The surface covered by this nanobody was a mostly helical patch of a type 11 methyltransferase from Paenibacillus, where aromatic and aliphatic side chains lay among polar and charged ones. Every structure and every effect on binding described here was predicted by computation, and none was measured.

Target sequence, possibly one domain of the protein: MAGSDVPEWEANLKQMMSEIDRLLRPGGTVILFETMGTGHTAPQPPPFLLEYYNQLERQYEFGHRWIRTDYTFRSPQEAEELTRFFFGDALADEVRQKGLPIVPECAGVWWKRKSKESGEVHPA

Starting nanobody sequence: EVQLVESGGGLVQAGGSLRLSCAASGFTFSNNNMYWYRQAPGKEREWVAAINSGGSTLYADSVKGRFTISRDNSKNTVYLQMNSLKPEDTAVYYCNVFIYTPGRGIRSYWGQGTQVTVSS

Here is the predicted structure of the unmutated complex.
């Protein structure tokens, strides 16, 4: 089946940014949260999300930082079971070896403030 | 448009069985985890079972050994086989999917539900 060369996510992003700009008051802030790597204590973002994150920062001029948002489970057995279900065997095997009820997670935070007057550059 | 339509609910005596179906459309069914939830009168909605894209399953403790979740990717349908039903299983049962789209985040979609009533 022939498909479009333009990724659907790119069109969705453009539409979302247009709606945010329409709805956000001058001087308002938008904040986005996305994963930057499950099972890691420092960012290792999934490769298929790298271009999306690049567009947020470069094209749409979002600021960016990351924080730890580790998953906590009732037991190491639960941590392994749910990690296997949601994140696959490789990470679940690491969870089993560590024997901890905690799975590291890095979350990215992207933010952007709309200027107080349309079209005006607002340094600081 | 994401749509989930449950069917197969009804009235059954304790110890009986029912098979629920959920027909899905508007997303790539085979790439997504599918979930069953239920809500009894006056209670919060609670998770019942999950099946991932590869067919692996998880169950709430209250239904393990009695309920079986399955999927048929060729029919875009997820099932819940409910055996050894108890009055405590009486609830509206909901099909659910979480869909992540870059630029839109994670969105949760629900069917309208199907009533299961288990008489003592």
């Amino acid at each position: 089946m022939a498909g479009s060369d333009v990724p659907e996510w790119e069109a969705n992003l453009k539409q979302m940014m247009s709606e945010i700009d329409r709805l956000l008051r001058p001087g308002g802030t938008v904040i986005l949260f996305e994963t930057m790597g499950t099972g890691h204590t420092a960012p290792q973002p999934p490769p298929f999300l790298l271009e999306y994150y690049n567009q947020l920062e470069r094209q749409y001029e979002f600021g960016h930082r990351w924080i730890r948002t580790d998953y906590t489970f009732r037991s190491p057995q639960e941590a392994e079971e749910l990690t296997r279900f949601f994140f696959g065997d490789a990470l679940a095997d690491e969870v089993r070896q560590k024997g901890l009820p905690i799975v590291p997670e890095c979350a990215g935070v992207w933010w952007k403030r709309k200027s107080k007057e349309s079209g005006e550059v607002h340094p600081a | 448009e994401v749509q989930l339509v449950e069917s197969g609910g009804g009235l059954v005596q304790a110890g009986g069985s029912l098979r629920l179906s959920c027909a899905a459309s508007g997303f790539t069914f085979s790439n997504n985890n599918m979930y069953w939830y239920r809500q009894a009168p006056g209670k919060e909605r609670e998770w019942v079972a999950a099946i991932n894209s590869g067919g692996s399953t998880l169950y709430a403790d209250s239904v393990k050994g009695r309920f079986t979740i399955s999927r048929d990717n060729s029919k875009n349908t997820v099932y819940l086989q409910m055996n050894s039903l108890k009055p405590e299983d009486t609830a509206v049962y909901y099909c659910n999917v979480f869909i992540y789209t870059p630029g839109r985040g994670i969105r949760s979609y629900w069917g309208q539900g199907t009533q299961v009533t288990v008489s003592s």

Residues were numbered sequentially along each chain, without an antibody numbering scheme. In the starting model, the binder's CDR2 lay against the target's Glu81, Leu82 and Phe85, while CDR3 reached Trp9, Asn12, Leu49, Tyr52 and the strand residue Glu34. Each design was made from the parent, meaning the best design up to that point, and compared with it. All edits were in the binder.

The first design combined I51M in CDR2 with G103N in CDR3. Ile51 had grazed the target's Phe85, and Gly103 had lain lightly against its Leu13, Met16 and Tyr52. The design scored below the parent and had no reliable pose. A polar amide may have suited the largely hydrophobic surface near position 103 poorly, but the two edits could not be separated.

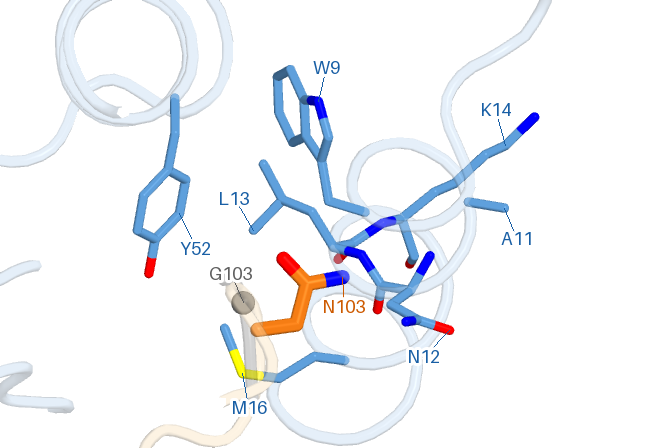
G103N laid onto the parent's pose near the target's Asn12, Leu13, Met16 and Tyr52, with the old side chain gray, the new one orange and target residues blue. Dashes in these pictures mark polar contacts in a single prediction; the text follows the consensus of the predictions, so the two can differ.

L58S changed a CDR2 leucine that had packed against the target's Glu81, Leu82 and Phe85. Predicted binding was far weaker, and the nanobody could not be placed with confidence. Serine is short and polar, so it probably left bare the hydrophobic surface that leucine had covered.

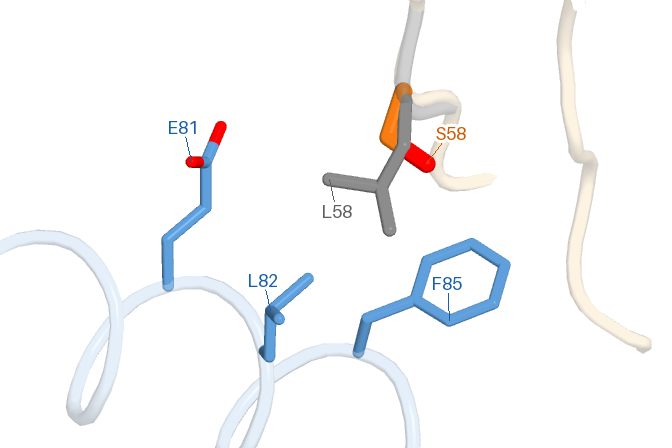
L58S laid onto the parent's pose, with the target's Glu81, Leu82 and Phe85.

In CDR1, Y35L replaced a tyrosine that had made only glancing contact with the target's Phe86. Predicted affinity fell sharply, and no dependable pose emerged. So slight a contact did not explain the loss, although the ring may have supported the neighboring binder loops.

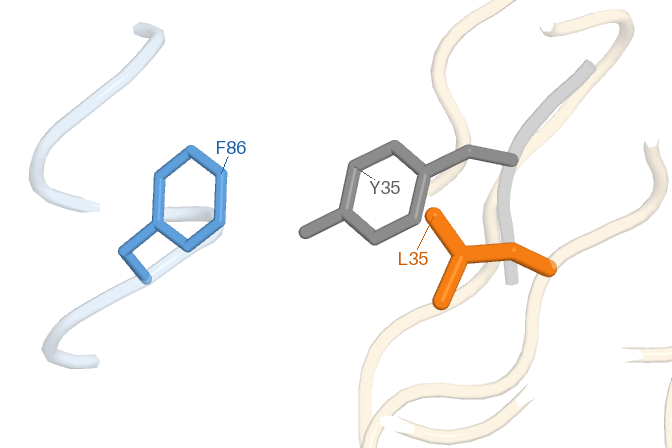
Y35L beside the target's Phe86.

S53T and S56R were made together in CDR2, where Ser53 had no lasting contact with the target and Ser56 just reached its Phe85. This design scored above the parent and replaced it. Thr53 still made no steady contact, whereas Arg56 packed on the target's Arg84 and formed a salt bridge with its Asp89, despite bringing two positive charges close together. The longer reach at position 56 was the likelier source of the gain, though neither edit was tested alone.

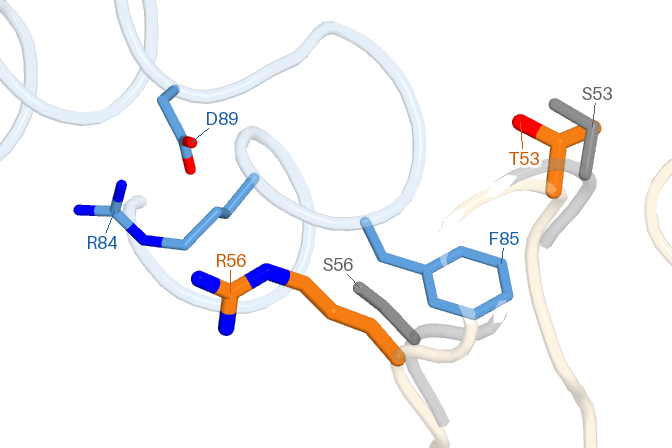
S56R and S53T, with the target's Arg84, Phe85 and Asp89.

A50I enlarged a CDR2 alanine that had rested on the target's Phe85. The result was inferior by the score. Ile50 touched both Phe85 and Phe86, and the binder's Arg56 gained packing on Phe85, so the contacts alone did not account for the decline. A bulky, branched side chain may have crowded a space that a methyl group already filled well.

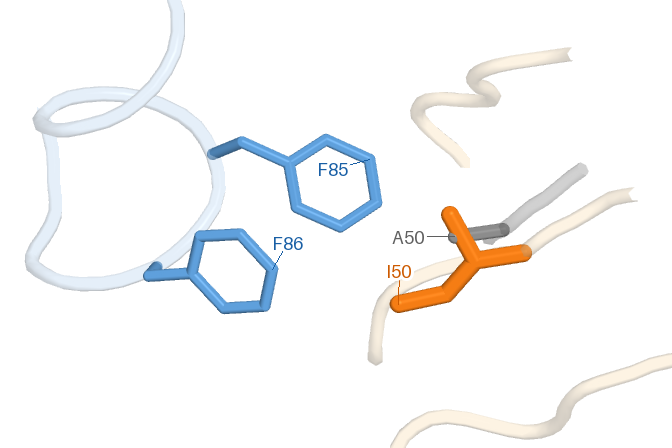
A50I against the target's Phe85 and Phe86.

The CDR3 edit R104W removed an arginine that had packed on the target's Asn12 and hydrogen-bonded to it. Predicted binding was essentially unchanged, and the parent was kept. Trp104 bonded to the backbone of Asn12 and lay across Asn12, Gln15 and Met16. The broader contact of the indole apparently did no more than make up for the arginine.

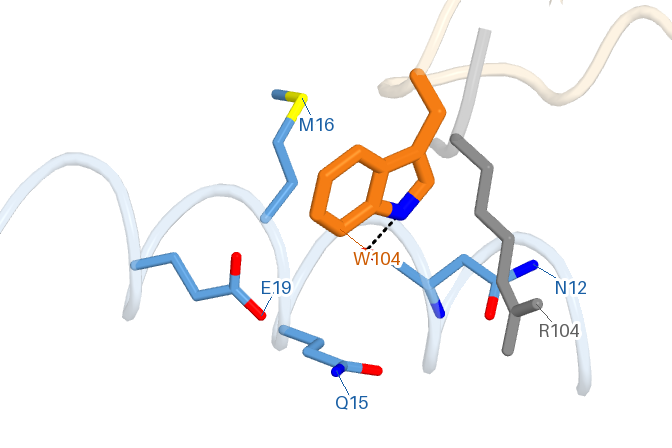
R104W with the target's Asn12, Gln15, Met16 and Glu19.

The next design carried R56K, L58Y and Y100F. On the target, Arg56 had engaged Arg84 and Asp89, Leu58 had covered Glu81, Leu82 and Phe85, and Tyr100 of CDR3 had packed on Glu34 and Leu49 while hydrogen-bonding to Glu34. The design scored far below the parent, with no trustworthy pose. Phenylalanine lacks the hydroxyl that presumably made that bond, lysine is shorter than arginine, and tyrosine is bulkier than leucine; any of these might have contributed.

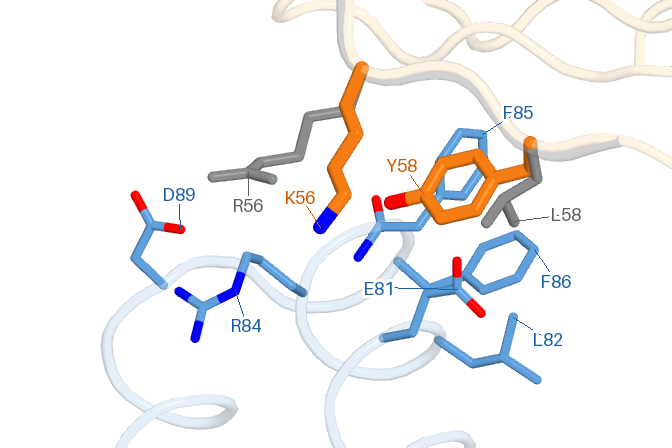
L58Y and R56K laid onto the parent's pose, with the target's Glu81, Leu82, Arg84, Phe85 and Asp89.

L58G and R104G removed two side chains, the leucine on the target's Glu81, Leu82 and Phe85 and the arginine bonded to its Asn12. Predicted affinity dropped steeply, and the pose became uncertain. Both loops would have lost packing and gained flexibility. The earlier result with serine suggested that losing Leu58 could have been enough.

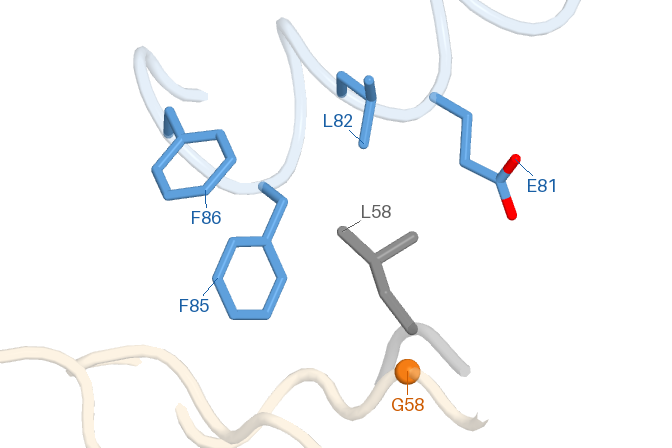
L58G with the target's Glu81, Leu82, Phe85 and Phe86.

A50Y, I51L and L58Y altered three CDR2 residues around the target's Phe85. Ala50 had packed on that ring, Ile51 had skimmed it, and Leu58 had covered it along with Glu81 and Leu82. By the score the design was greatly inferior, and it had no convincing placement. Two added aromatic rings probably overfilled this region, though no single edit could be blamed.

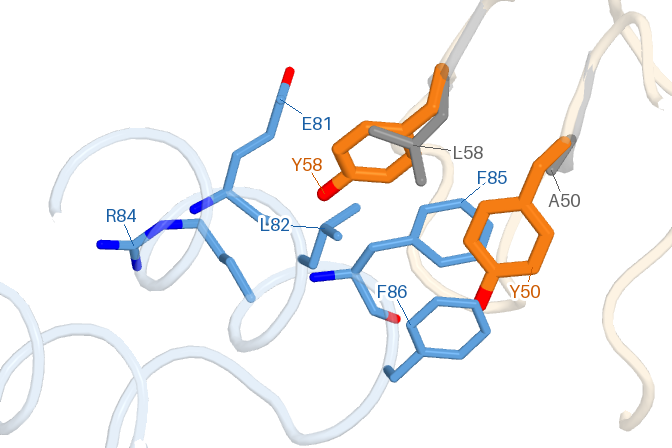
L58Y and A50Y laid onto the parent's pose, with the target's Glu81, Leu82, Phe85 and Phe86.

L58Y was then made alone, again replacing the leucine that lay on the target's Glu81, Leu82 and Phe85. Predicted binding was much weaker, once more without a reliable pose. This edit could therefore have accounted for the losses in both combinations that contained it. Since serine had also fared badly, the site seemed to need an aliphatic side chain of moderate size, with a rigid ring fitting no better than a short polar group.

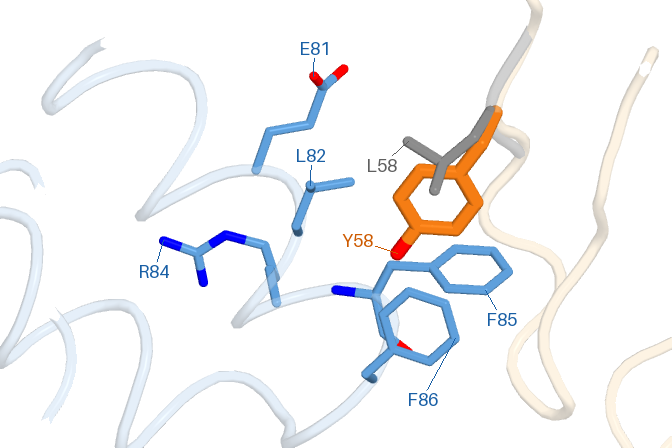
L58Y laid onto the parent's pose, with the target's Glu81, Leu82, Arg84 and Phe85.

N33K, I51M and G103D placed one edit in each CDR. The old residues had touched the target only lightly: Asn33 at Phe85 and Phe86, Ile51 at Phe85, and Gly103 at Asn12, Leu13, Met16 and Tyr52. Predicted affinity fell. In a shifted pose, Lys33 packed on both phenylalanines and Met51 still grazed Phe85, but Asp103 held no steady contact and the binder's Tyr100 lost its hydrogen bond to the target's Glu34. A carboxylate is costly to bury and may have pushed CDR3 away, although I51M was common to this design and the first and could also have mattered.

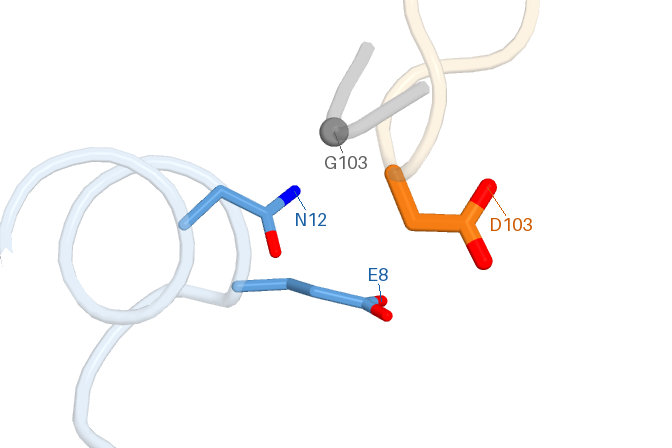
G103D near the target's Glu8 and Asn12, with the parent laid onto the new pose.

P102L, R104W and I106L all lay in CDR3. In the parent, Pro102 had packed on the target's Leu49 and Tyr52, Arg104 had bonded to and packed on its Asn12, and Ile106 had made no persistent contact. The design was superior by the score and became the parent. Leu102 packed on Trp9 and Tyr52, Trp104 kept a hydrogen bond to Asn12 while also covering Gln15 and Met16, and Leu106 had no stable contact. Because R104W alone had been neutral, leucine's reach toward the target's aromatic rings was a plausible cause, but a joint effect or an indirect one from I106L remained possible.

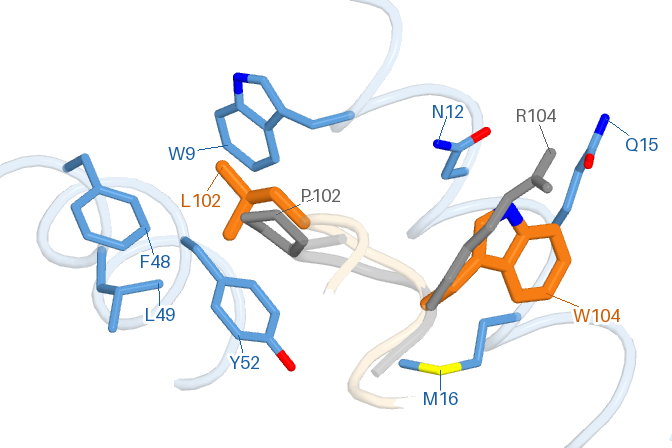
P102L and R104W with the target's Trp9, Asn12, Gln15, Met16, Leu49 and Tyr52.

G103P changed the glycine between the binder's Leu102 and Trp104, which had brushed the target's Trp9, Asn12, Leu13 and Met16. Predicted affinity rose, and the edit was carried forward. Pro103 packed on Asn12, Leu13, Met16 and Tyr52, while Leu102 gained contact with the target's Leu49 and Trp104 lost contact with its Gln15. The compact nonpolar ring probably filled space that glycine had left open, and it may also have stiffened the loop in a suitable shape.

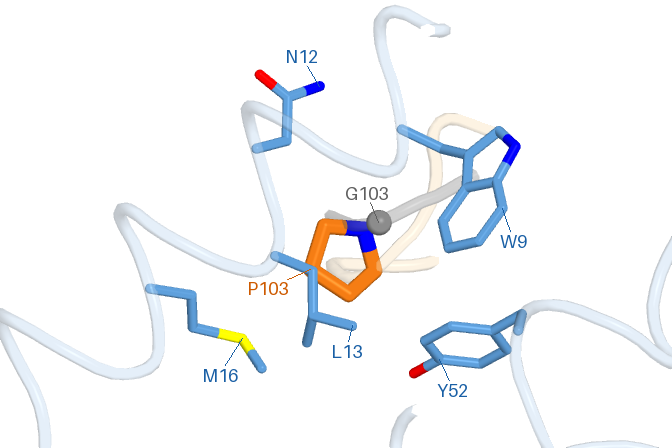
G103P among the target's Trp9, Asn12, Leu13, Met16 and Tyr52.

Another design joined N52H and Y100L with the reversion L102P. The binder's Asn52 had packed on the target's Phe85 and hydrogen-bonded to its backbone, and Tyr100 had bonded to Glu34 while packing on Glu34 and Phe48. Leu102 had touched Trp9, Leu49 and Tyr52, with a backbone hydrogen bond to Asn12. This design scored well below the parent and yielded no credible pose. All three hydrogen bonds were at risk, since histidine differs from asparagine in geometry, leucine has no hydroxyl and proline has no backbone NH, but the individual costs were unresolved.

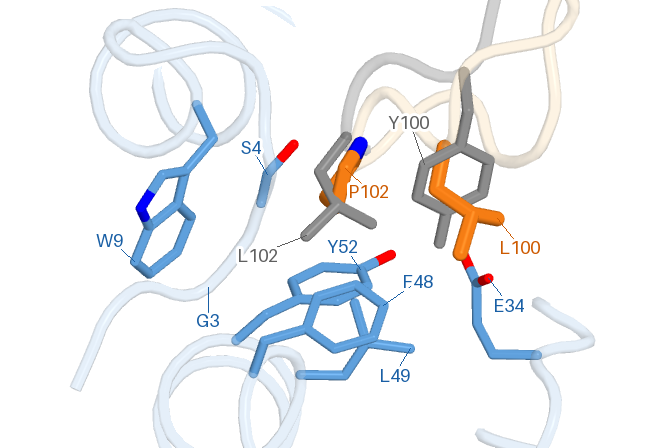
L102P and Y100L with the target's Trp9, Glu34, Phe48, Leu49 and Tyr52.

L58K put a positive charge in place of the leucine lying on the target's Glu81, Leu82 and Phe85. Predicted binding was weaker, though the loss was less severe than with serine or tyrosine in earlier parents. Lys58 formed a salt bridge with Glu81 and still packed on Leu82 and Phe85. Its methylene chain apparently stood in partly for leucine, while the ion pair did not repay the loss of a branched hydrophobic fit.

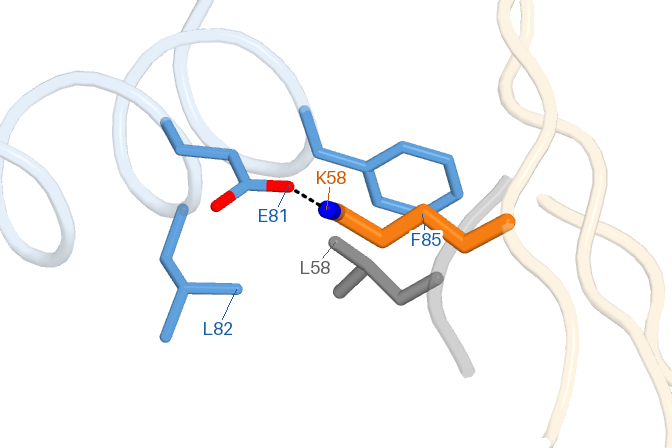
L58K with the target's Glu81, Leu82 and Phe85.

N33Y was combined with P103M and W104M. On the target, Asn33 had only just reached Phe85 and Phe86, Pro103 had packed on Asn12, Leu13, Met16 and Tyr52, and Trp104 had rested on Asn12. Predicted affinity fell a long way. Tyr33 packed on both phenylalanines and hydrogen-bonded to their backbone, but Met103 missed Tyr52 and Met104 had no steady contact. The binder's Tyr100 also stopped packing on Glu34, and its Leu102 on Leu49. Two flexible methionines may have loosened CDR3, or the larger residue in CDR1 may have displaced it.

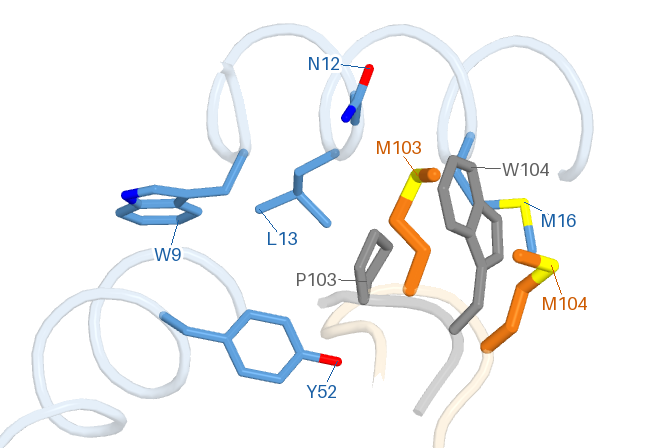
P103M and W104M with the target's Trp9, Asn12, Leu13, Met16 and Tyr52.

N52D exchanged amide for carboxylate at the CDR2 residue that had packed on the target's Phe85 and hydrogen-bonded to its backbone. The design was far inferior by the score. Asp52 retained the packing but lost the bond, and new contacts from the binder's Asn33 to Phe85 and Tyr35 to Phe86 did not compensate. Asparagine had most likely donated to a backbone carbonyl, which a charged aspartate of nearly the same shape cannot do.

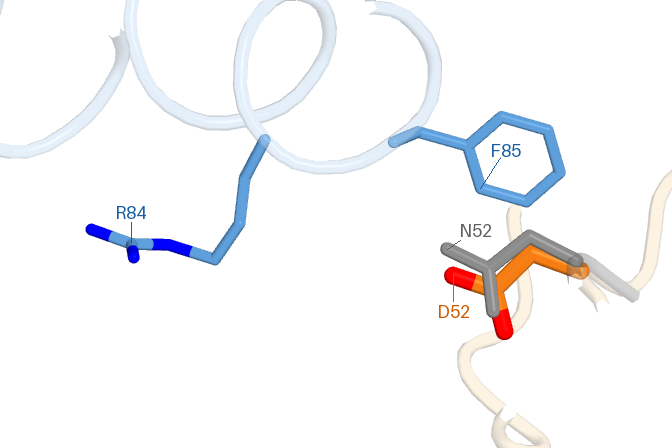
N52D beside the target's Arg84 and Phe85.

R56Y replaced the arginine that had packed on the target's Arg84 and Phe85 and paired with its Asp89. The design scored about level with the parent, which was retained. Tyr56 kept both packing contacts, and the binder's Asn33 and Tyr35 now packed on Phe85. The salt bridge was gone, but so was the like charge beside Arg84. These changes may have canceled, suggesting that packing at this position mattered more than charge.

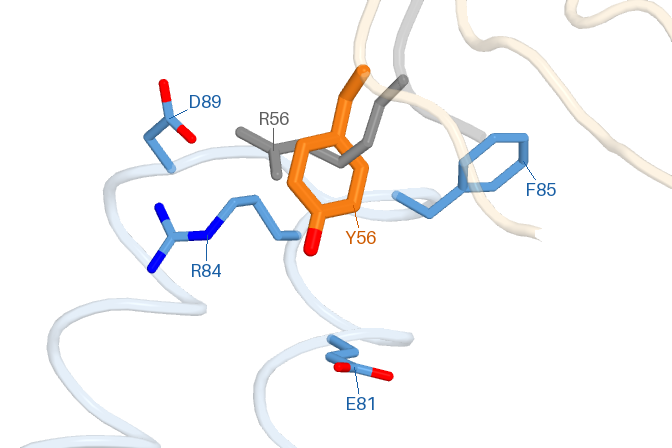
R56Y with the target's Glu81, Arg84, Phe85 and Asp89.

The best design overall was the one produced by G103P, carrying S53T, S56R, P102L, G103P, R104W and I106L. It scored far above the starting nanobody, and its interface was predicted with moderate confidence.

Final nanobody sequence: EVQLVESGGGLVQAGGSLRLSCAASGFTFSNNNMYWYRQAPGKEREWVAAINTGGRTLYADSVKGRFTISRDNSKNTVYLQMNSLKPEDTAVYYCNVFIYTLPWGLRSYWGQGTQVTVSS

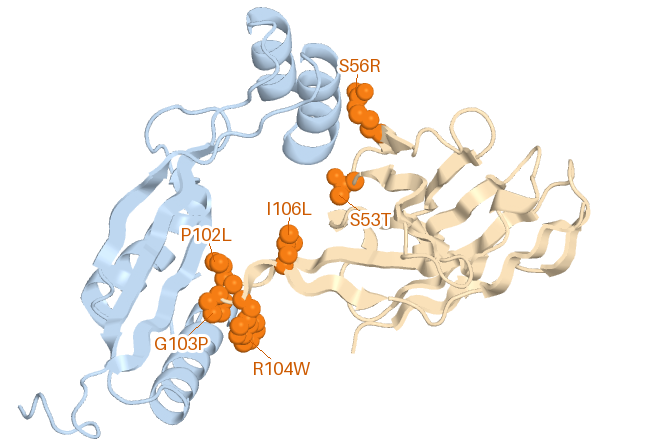
The whole final complex, with the target pale blue, the binder pale orange and the side chains that differ from the start shown as orange spheres.

The predictions favored a binder that fitted closely around the target's Phe85. This called for a small residue at binder position 50, a hydrogen-bond donor such as asparagine at 52, leucine at 58, and a large side chain at 56, either arginine or tyrosine, that reached the target's Arg84. The binder's Tyr35 was also worth keeping despite its slight contact. In CDR3, the predictions favored nonpolar cover of the target's Trp9, Leu13, Met16, Leu49 and Tyr52, best supplied by proline at 103 and probably leucine at 102. Tyr100 and its hydrogen bond to the target's Glu34 were retained, though never tested alone, and position 104 accepted arginine or tryptophan against the target's Asn12.

The changes to avoid were added bulk at binder position 50, a carboxylate at 52, leucine at 35, and a small, aromatic or charged residue at 58. Polar residues at 103 were also suspect, on the weaker evidence of combined edits. Extra contacts or a new salt bridge did not by themselves strengthen predicted binding, which appeared to depend more on a snug hydrophobic fit and correctly paired hydrogen bonds.